Substitutions in a minibinder for a Chitinimonas protein

The target is a Chitinimonas protein containing a putative pyridoxamine 5'-phosphate oxidase domain, and the binder is a helical protein of 66 residues.

Target sequence: MFIAVSQVGRARYHRLAMPTAALLTDDLIAFLQGGRLLTVASCDAFHSPALAPAIGCEVAHDRSSLTVLLARSQAGRLLADVAANGGLTLLCSQAGQSLRLQIKGRDAREVAIGAAERALLARQREALAAELLPLGFATAYGYALCDCPVDELLGLRFTPCEVLRPLAGMPNSHGYRS

Starting binder: NIPYERLKEELRDFVKRLEKKMGPTPEVKALAAQVVKNLAYSILFISPDITEEDAEEIIEKVVSEL

Backbone model:
């Protein structure tokens, strides 16, 4: 395993570049499963970004892939970018925090979703609504942020190829170290 | 080229999509502002042609319009 440190703005990050199964550690999975603000981002051939809010994230049991759940009406140009180049970045933060976990893939594709994904969304919605309360947002805003008609719900699945996380000097922000 | 104008347009569209979904209330604008501010440093990983100063300027502009 090889860890490289990089800096973005005033924050320093660990860049993890290693086999897929090793990238999703227990602490990263626990962080992803919390009540988190989720955003996905893509780029087109001219390096122009597209952004969309996401409402859930599912980690495959064998940790080989992530499936991000979002509403089609919220995707904007992102789906076209993904279809053209497969590139996707998942940004995951605790509400009210400025530092975030970033997980990149290069093979993102649209996938069918089912009852297990909908149950996961219900759990993650409750968790996010609870995290937004101390910030002054009534429960209804967390529910509205995560709301998605069944016929609009889509999944984007990708193999993690890179993880960027804040340096270990802030362990309480992004997971555990022993 | 003009990647920062495209980034600004995309951030405005992101906010408009949230407001269309949730309503254009002061609370939704505050939530959108928090989301946009949280994107500042992540944008640098998405588009290598955008500098930190450009990203911060665009974020401040979009937030000021909320």
């Amino acid at each position: 395993m090889f860890i490289a440190v990089s800096q973005v703005g005033r924050a320093r990050y660990h860049r993890l570049a290693m086999p897929t199964a090793a990238l999703l550690t227990d602490d990263l999975i626990a962080f992803l499963q919390g009540g988190r603000l989720l955003t996905v981002a893509s780029c087109d051939a001219f390096h122009s970004p597209a952004l969309a809010p996401a409402i859930g994230c599912e980690v495959a049991h064998d940790r080989s892939s992530l499936t991000v759940l979002l509403a089609r009406s919220q995707a904007g140009r992102l789906l076209a970018d993904v279809a053209a180049n497969g590139g996707l970045t998942l940004l995951c933060s605790q509400a009210g925090q400025s530092l975030r976990l970033q997980i990149k893939g290069r093979d993102a594709r649209e996938v069918a979703i089912g009852a297990a994904e909908r149950a996961l969304l219900a759990r993650q919605r409750e968790a996010l609504a609870a995290e937004l309360l101390p910030l002054g947002f009534a429960t209804a805003y967390g529910y509205a942020l995560c709301d998605c008609p069944v016929d609009e719900l889509l999944g984007l699945r990708f193999t993690p190829c890179e993880v960027l996380r804040p340096l270990a000097g802030m362990p309480n922000s992004h997971g555990y170290r022993s | 080229n003009i990647p920062y104008e495209r980034l600004k347009e995309e951030l405005r569209d992101f906010v408009k999509r949230l407001e269309k979904k949730m309503g254009p209330t002061p609370e939704v604008k505050a939530l959108a502002a928090q989301v946009v501010k949280n994107l500042a440093y992540s944008i640098l990983f998405i588009s290598p042609d955008i500098t930190e100063e450009d990203a911060e300027e665009i974020i401040e502009k979009v937030v000021s319009e909320l």

The site runs from the target's His47 to Pro53 stretch, across strand residues such as Leu91 and Gln102, to a patch formed by Phe137, Tyr141 and Leu145. The binder covers it mainly with its first two helices. All structures and binding effects here are computed estimates that await experimental confirmation. We compare each mutant with the best design so far, the parent sequence.

For the P3A mutant, binding to the target probably improves. Neither residue makes steady contact, so the interface offers little explanation; alanine may simply suit the first helix better. We carry P3A forward.

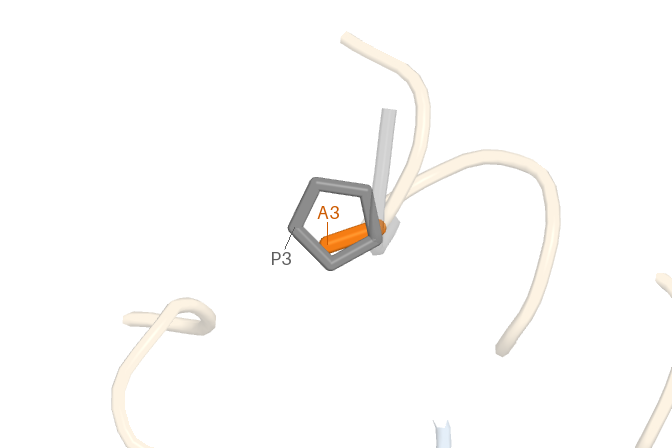
P3A, with no target residue near enough to draw; in these close-ups the old side chain is gray, the new one orange and target residues blue. Here and below, any dashes link polar atoms that lie close in one sampled model; the text goes by what most predictions agree on, which may be fewer bonds.

The L7Q mutant is predicted to lose affinity. Leu7 rests on the target's Pro49. Glutamine keeps that contact, adds a backbone hydrogen bond there and reaches Leu51, but the binder's Arg6, Glu10 and Phe14 each lose packing. A polar amide may sit poorly among these nonpolar side chains.

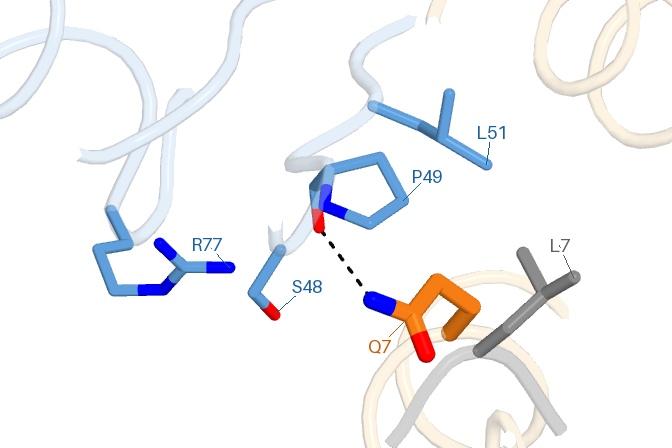
L7Q near the target's Pro49 and Leu51, with the old binder laid onto the new pose.

With R6Y+L18F+Q34A in place, predicted binding is far weaker than for the parent sequence. Tyr6 lacks arginine's hydrogen bond to the target's Ser48, position 18 moves from Pro53 to Leu145, and Ala34 gives up a faint contact. We cannot divide the blame among them.

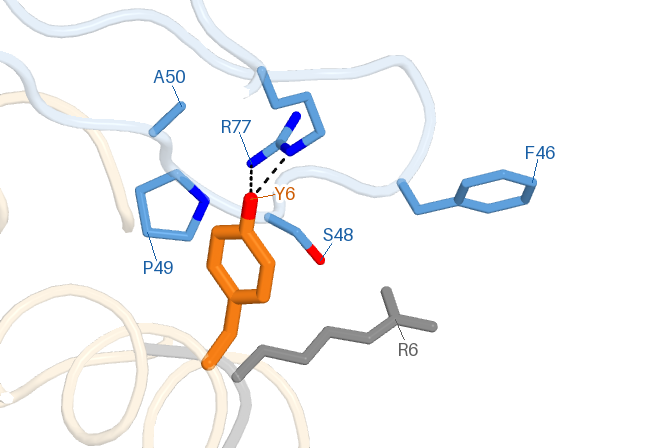
R6Y near the target's Ser48, Pro49 and Arg77.

For L18Q+M22F+P48L, binding probably deteriorates sharply. Gln18 trades packing on the target's Pro53 for a hydrogen bond to Gln74, Phe22 loses Tyr141, and position 48 shifts from His47 to Pro49. Lost packing or an altered binder loop could be responsible.

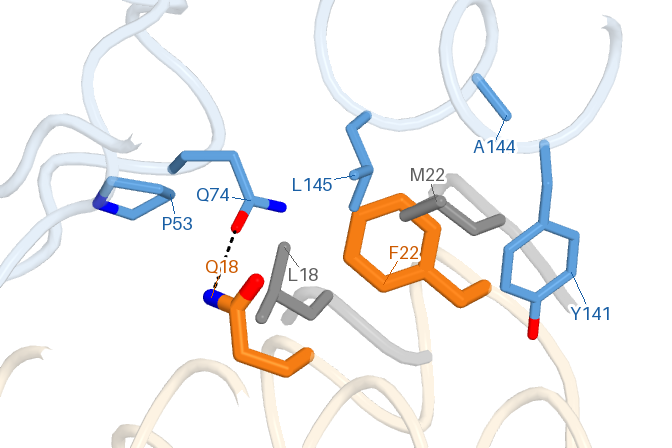
M22F and L18Q among the target's Pro53, Gln74, Tyr141 and Leu145.

The L7V mutant is expected to keep its affinity. Valine touches the target's Pro49 as leucine does, which suggests that a smaller nonpolar side chain suffices. With no clear gain, Leu7 stays.

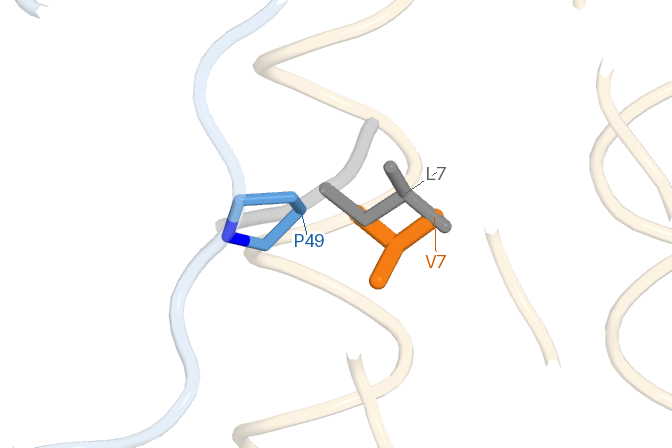
L7V beside the target's Pro49.

With E27K in place, predicted binding is far stronger than for the parent sequence. Glu27, in the second helix, hydrogen bonds to the target's Tyr141. Lysine instead bonds to the backbone of Gly136 and lies against Phe137. Its amino group suits a backbone carbonyl and its long carbon chain suits an aromatic ring, which may explain the gain, although first-helix contacts also rearrange. E27K joins the parent sequence.

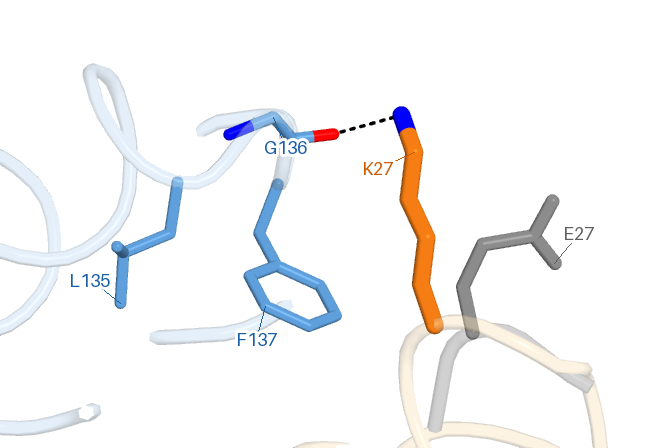
E27K near the target's Gly136 and Phe137, with the old binder laid onto the new pose.

For R17L+L18A+I43L, binding probably persists unchanged. Leu17 gives up arginine's hydrogen bond to the target's Gln74 but adds packing on Pro53. Ala18 loses only a marginal contact, and Leu43 still meets Pro49. The changes may offset one another, and we keep none.

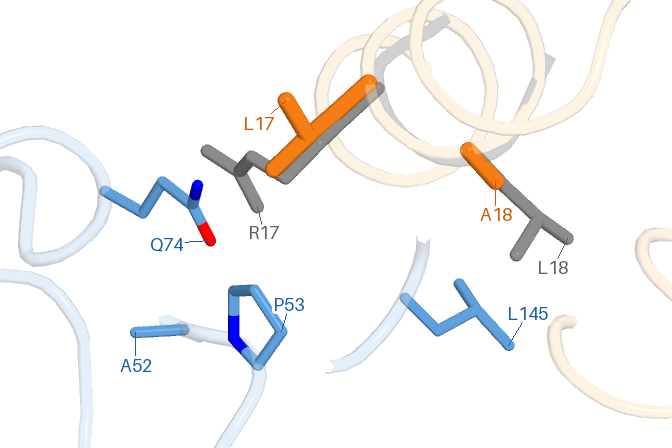
R17L and L18A near the target's Pro53, Gln74 and Leu145.

The P48L mutant loses much of its predicted affinity. Pro48, in the loop after the binder's second helix, sits against the target's His47, whereas leucine finds no steady partner. Proline's ring plausibly provides both a contact and a well-shaped loop. This substitution alone could account for the earlier triple mutant that contains it.

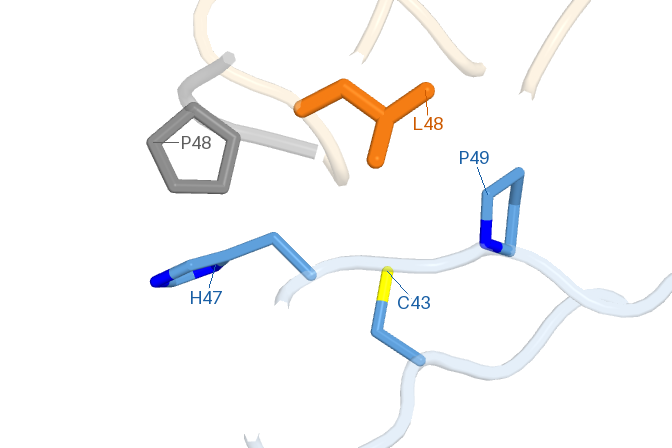
P48L near the target's Cys43, His47 and Pro49.

With R6H+L39M+S42W in place, modelled binding is much weaker than for the parent sequence. His6 hydrogen bonds to the target's Ser48 and removes a positive charge near Arg77, but loses Pro49. Met39 retains Thr39 and Leu51. Trp42 keeps serine's contacts with Leu91 and Gln102 and adds Tyr13, Arg100 and Leu164. Touching more need not mean fitting better: tryptophan may crowd this spot, though it is not tested alone.

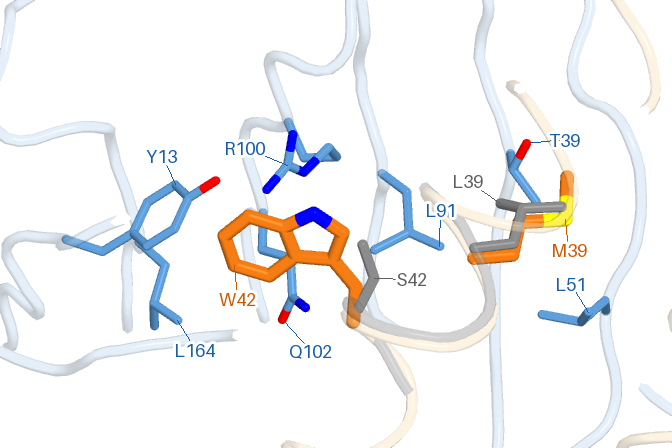
S42W and L39M among the target's Thr39, Leu51, Leu91, Arg100 and Gln102.

For E52K, binding probably stays about the same. Glu52, in the third helix, hydrogen bonds to the backbone of the target's Gly9, and lysine makes no steady contact. That bond appears to contribute little, and the parent sequence stands.

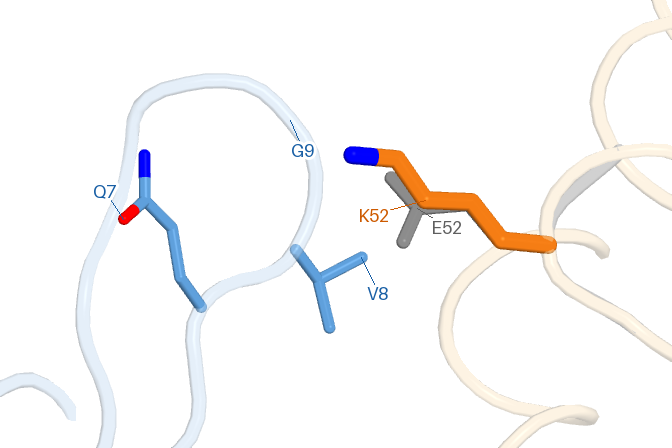
E52K near the target's Gln7, Val8 and Gly9.

The R17F+M22S+F45L mutant is predicted to hold its affinity. Phe17 replaces the hydrogen bond to the target's Gln74 with packing on Pro53, Gln74 and Leu145. Ser22 largely leaves the aromatic patch, while Leu45 covers less than phenylalanine but retains Val8, Gln102 and a backbone bond to Lys104. Gains may mask losses here, and nothing is carried forward.

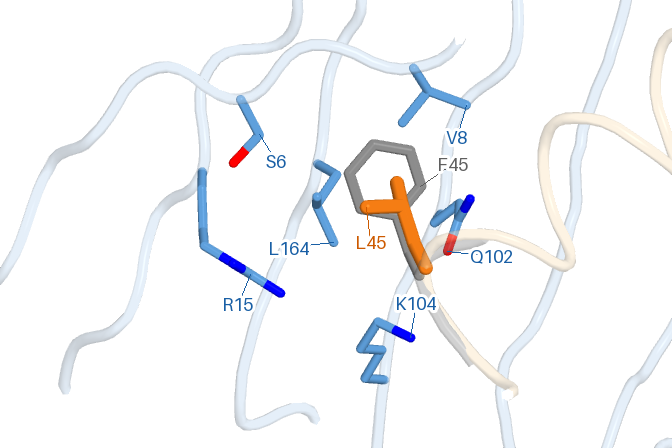
F45L near the target's Val8, Gln102, Lys104 and Leu164.

With E10D in place, predicted binding falls far below that of the parent sequence. Glu10 lies on the target's Ala50 and hydrogen bonds to the backbone of Leu51. Aspartate, one carbon shorter, does neither and forms a salt bridge with Arg77 instead. The pose shifts, and the binder's Arg6 and Leu11 lose packing. The charge is unchanged, so reach is the likely issue.

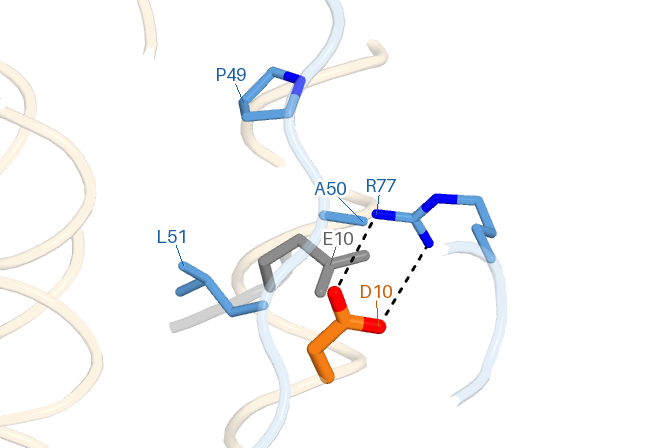
E10D near the target's Ala50, Leu51 and Arg77.

For F14W, binding probably changes little. Phe14 covers the target's Thr39, Ala52 and Pro53, while tryptophan only grazes Thr39. The contacts do not explain why this costs so little. Phe14 remains.

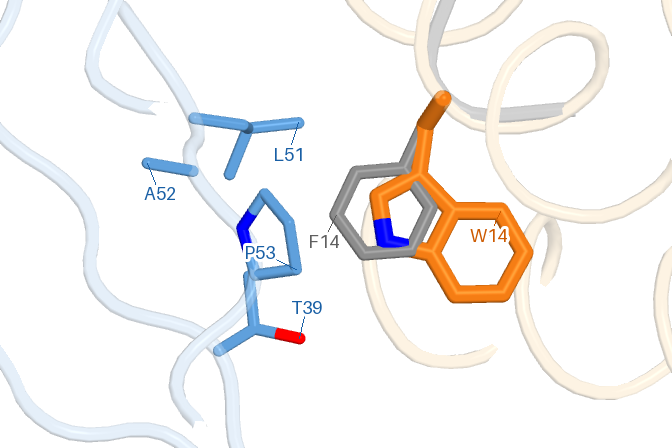
F14W beside the target's Thr39, Ala52 and Pro53.

The I2N+K27T+E52V mutant is expected to lose affinity heavily. Asn2 and Val52 make no steady contact, and Thr27 touches the target's Phe137 and Tyr141 but lacks the bond to Gly136. Given the single mutants at positions 27 and 52, removing Lys27 is the natural suspect, though the others may contribute.

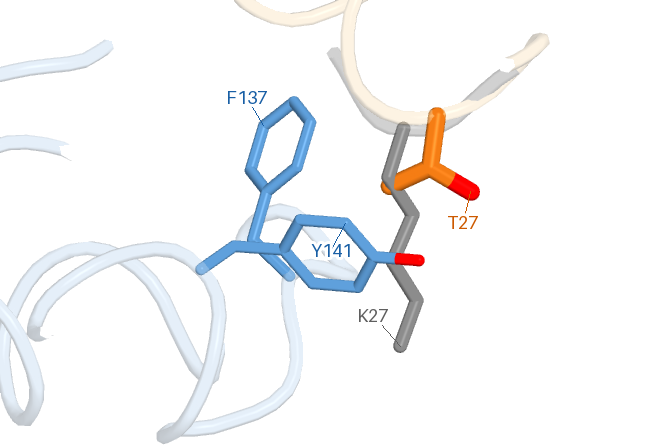
K27T near the target's Phe137 and Tyr141, with the old binder laid onto the new pose.

With I2R+F14M+R17F in place, predicted binding is stronger than for the parent sequence. Where Ile2 only brushes the target's Ser48, arginine hydrogen bonds to it, lies on Phe46 and forms a salt bridge with Asp44. Met14 keeps Ala52 and Pro53 but loses Thr39, and Phe17 packs against Pro53 and Gln74. Arg2 is an appealing explanation, but no mutant isolates it. All three are carried forward.

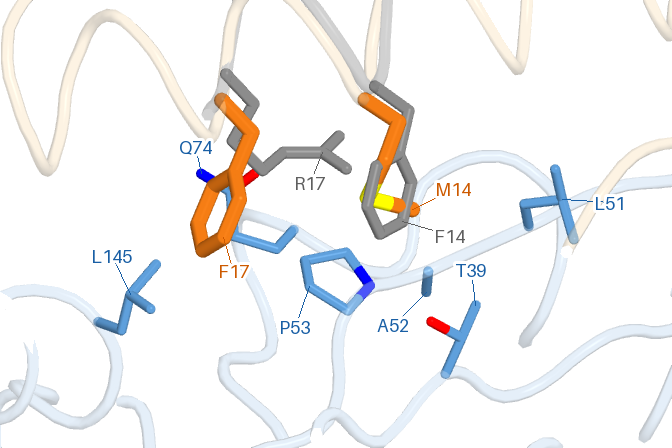
F14M and R17F near the target's Ala52, Pro53 and Gln74.

For M22Y, binding probably remains about the same. Met22 touches the target's Phe137 and Leu145, whereas tyrosine meets Tyr141. This looks like an even exchange within one patch, and Met22 stays.

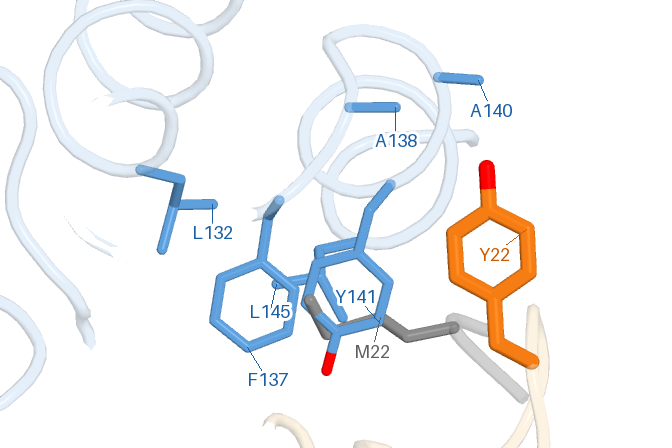
M22Y among the target's Phe137, Tyr141 and Leu145.

The best design is therefore I2R+P3A+F14M+R17F+E27K, which is predicted to bind far better than the starting binder, with a confidently modelled interface.

Final binder: NRAYERLKEELRDMVKFLEKKMGPTPKVKALAAQVVKNLAYSILFISPDITEEDAEEIIEKVVSEL

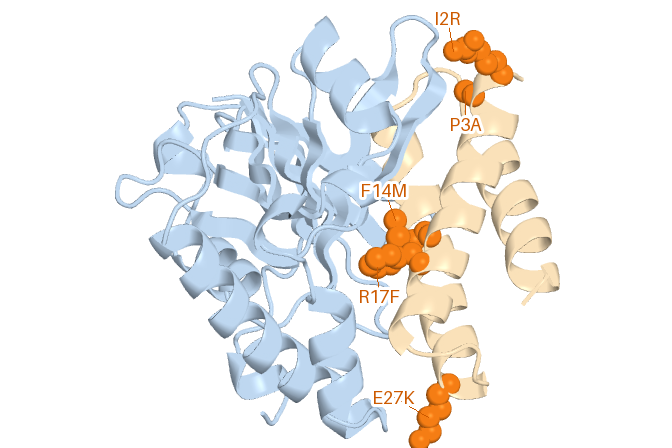
The final complex, with the target pale blue, the binder pale orange and side chains that differ from the start as orange spheres.

So what does this target want? The clearest predicted preferences are for three binder residues: Glu10, long enough to reach the target's Leu51 backbone; Pro48 against His47; and Lys27 beside Phe137, although its Gly136 bond is not seen in the final model. The predictions also favor Ala3, leucine or valine at position 7 against Pro49, and, as a set, Arg2 near Asp44 with Met14 and Phe17 over Pro53. The binder's Leu11, Leu39 and Phe45 supply further nonpolar packing, while positions 14, 22 and 52 tolerate some variation.

The predictions argue against shortening Glu10, putting leucine at position 48 or glutamine at position 7. Replacing Arg6 or enlarging Ser42 deserves caution too, though that evidence comes only from combined substitutions.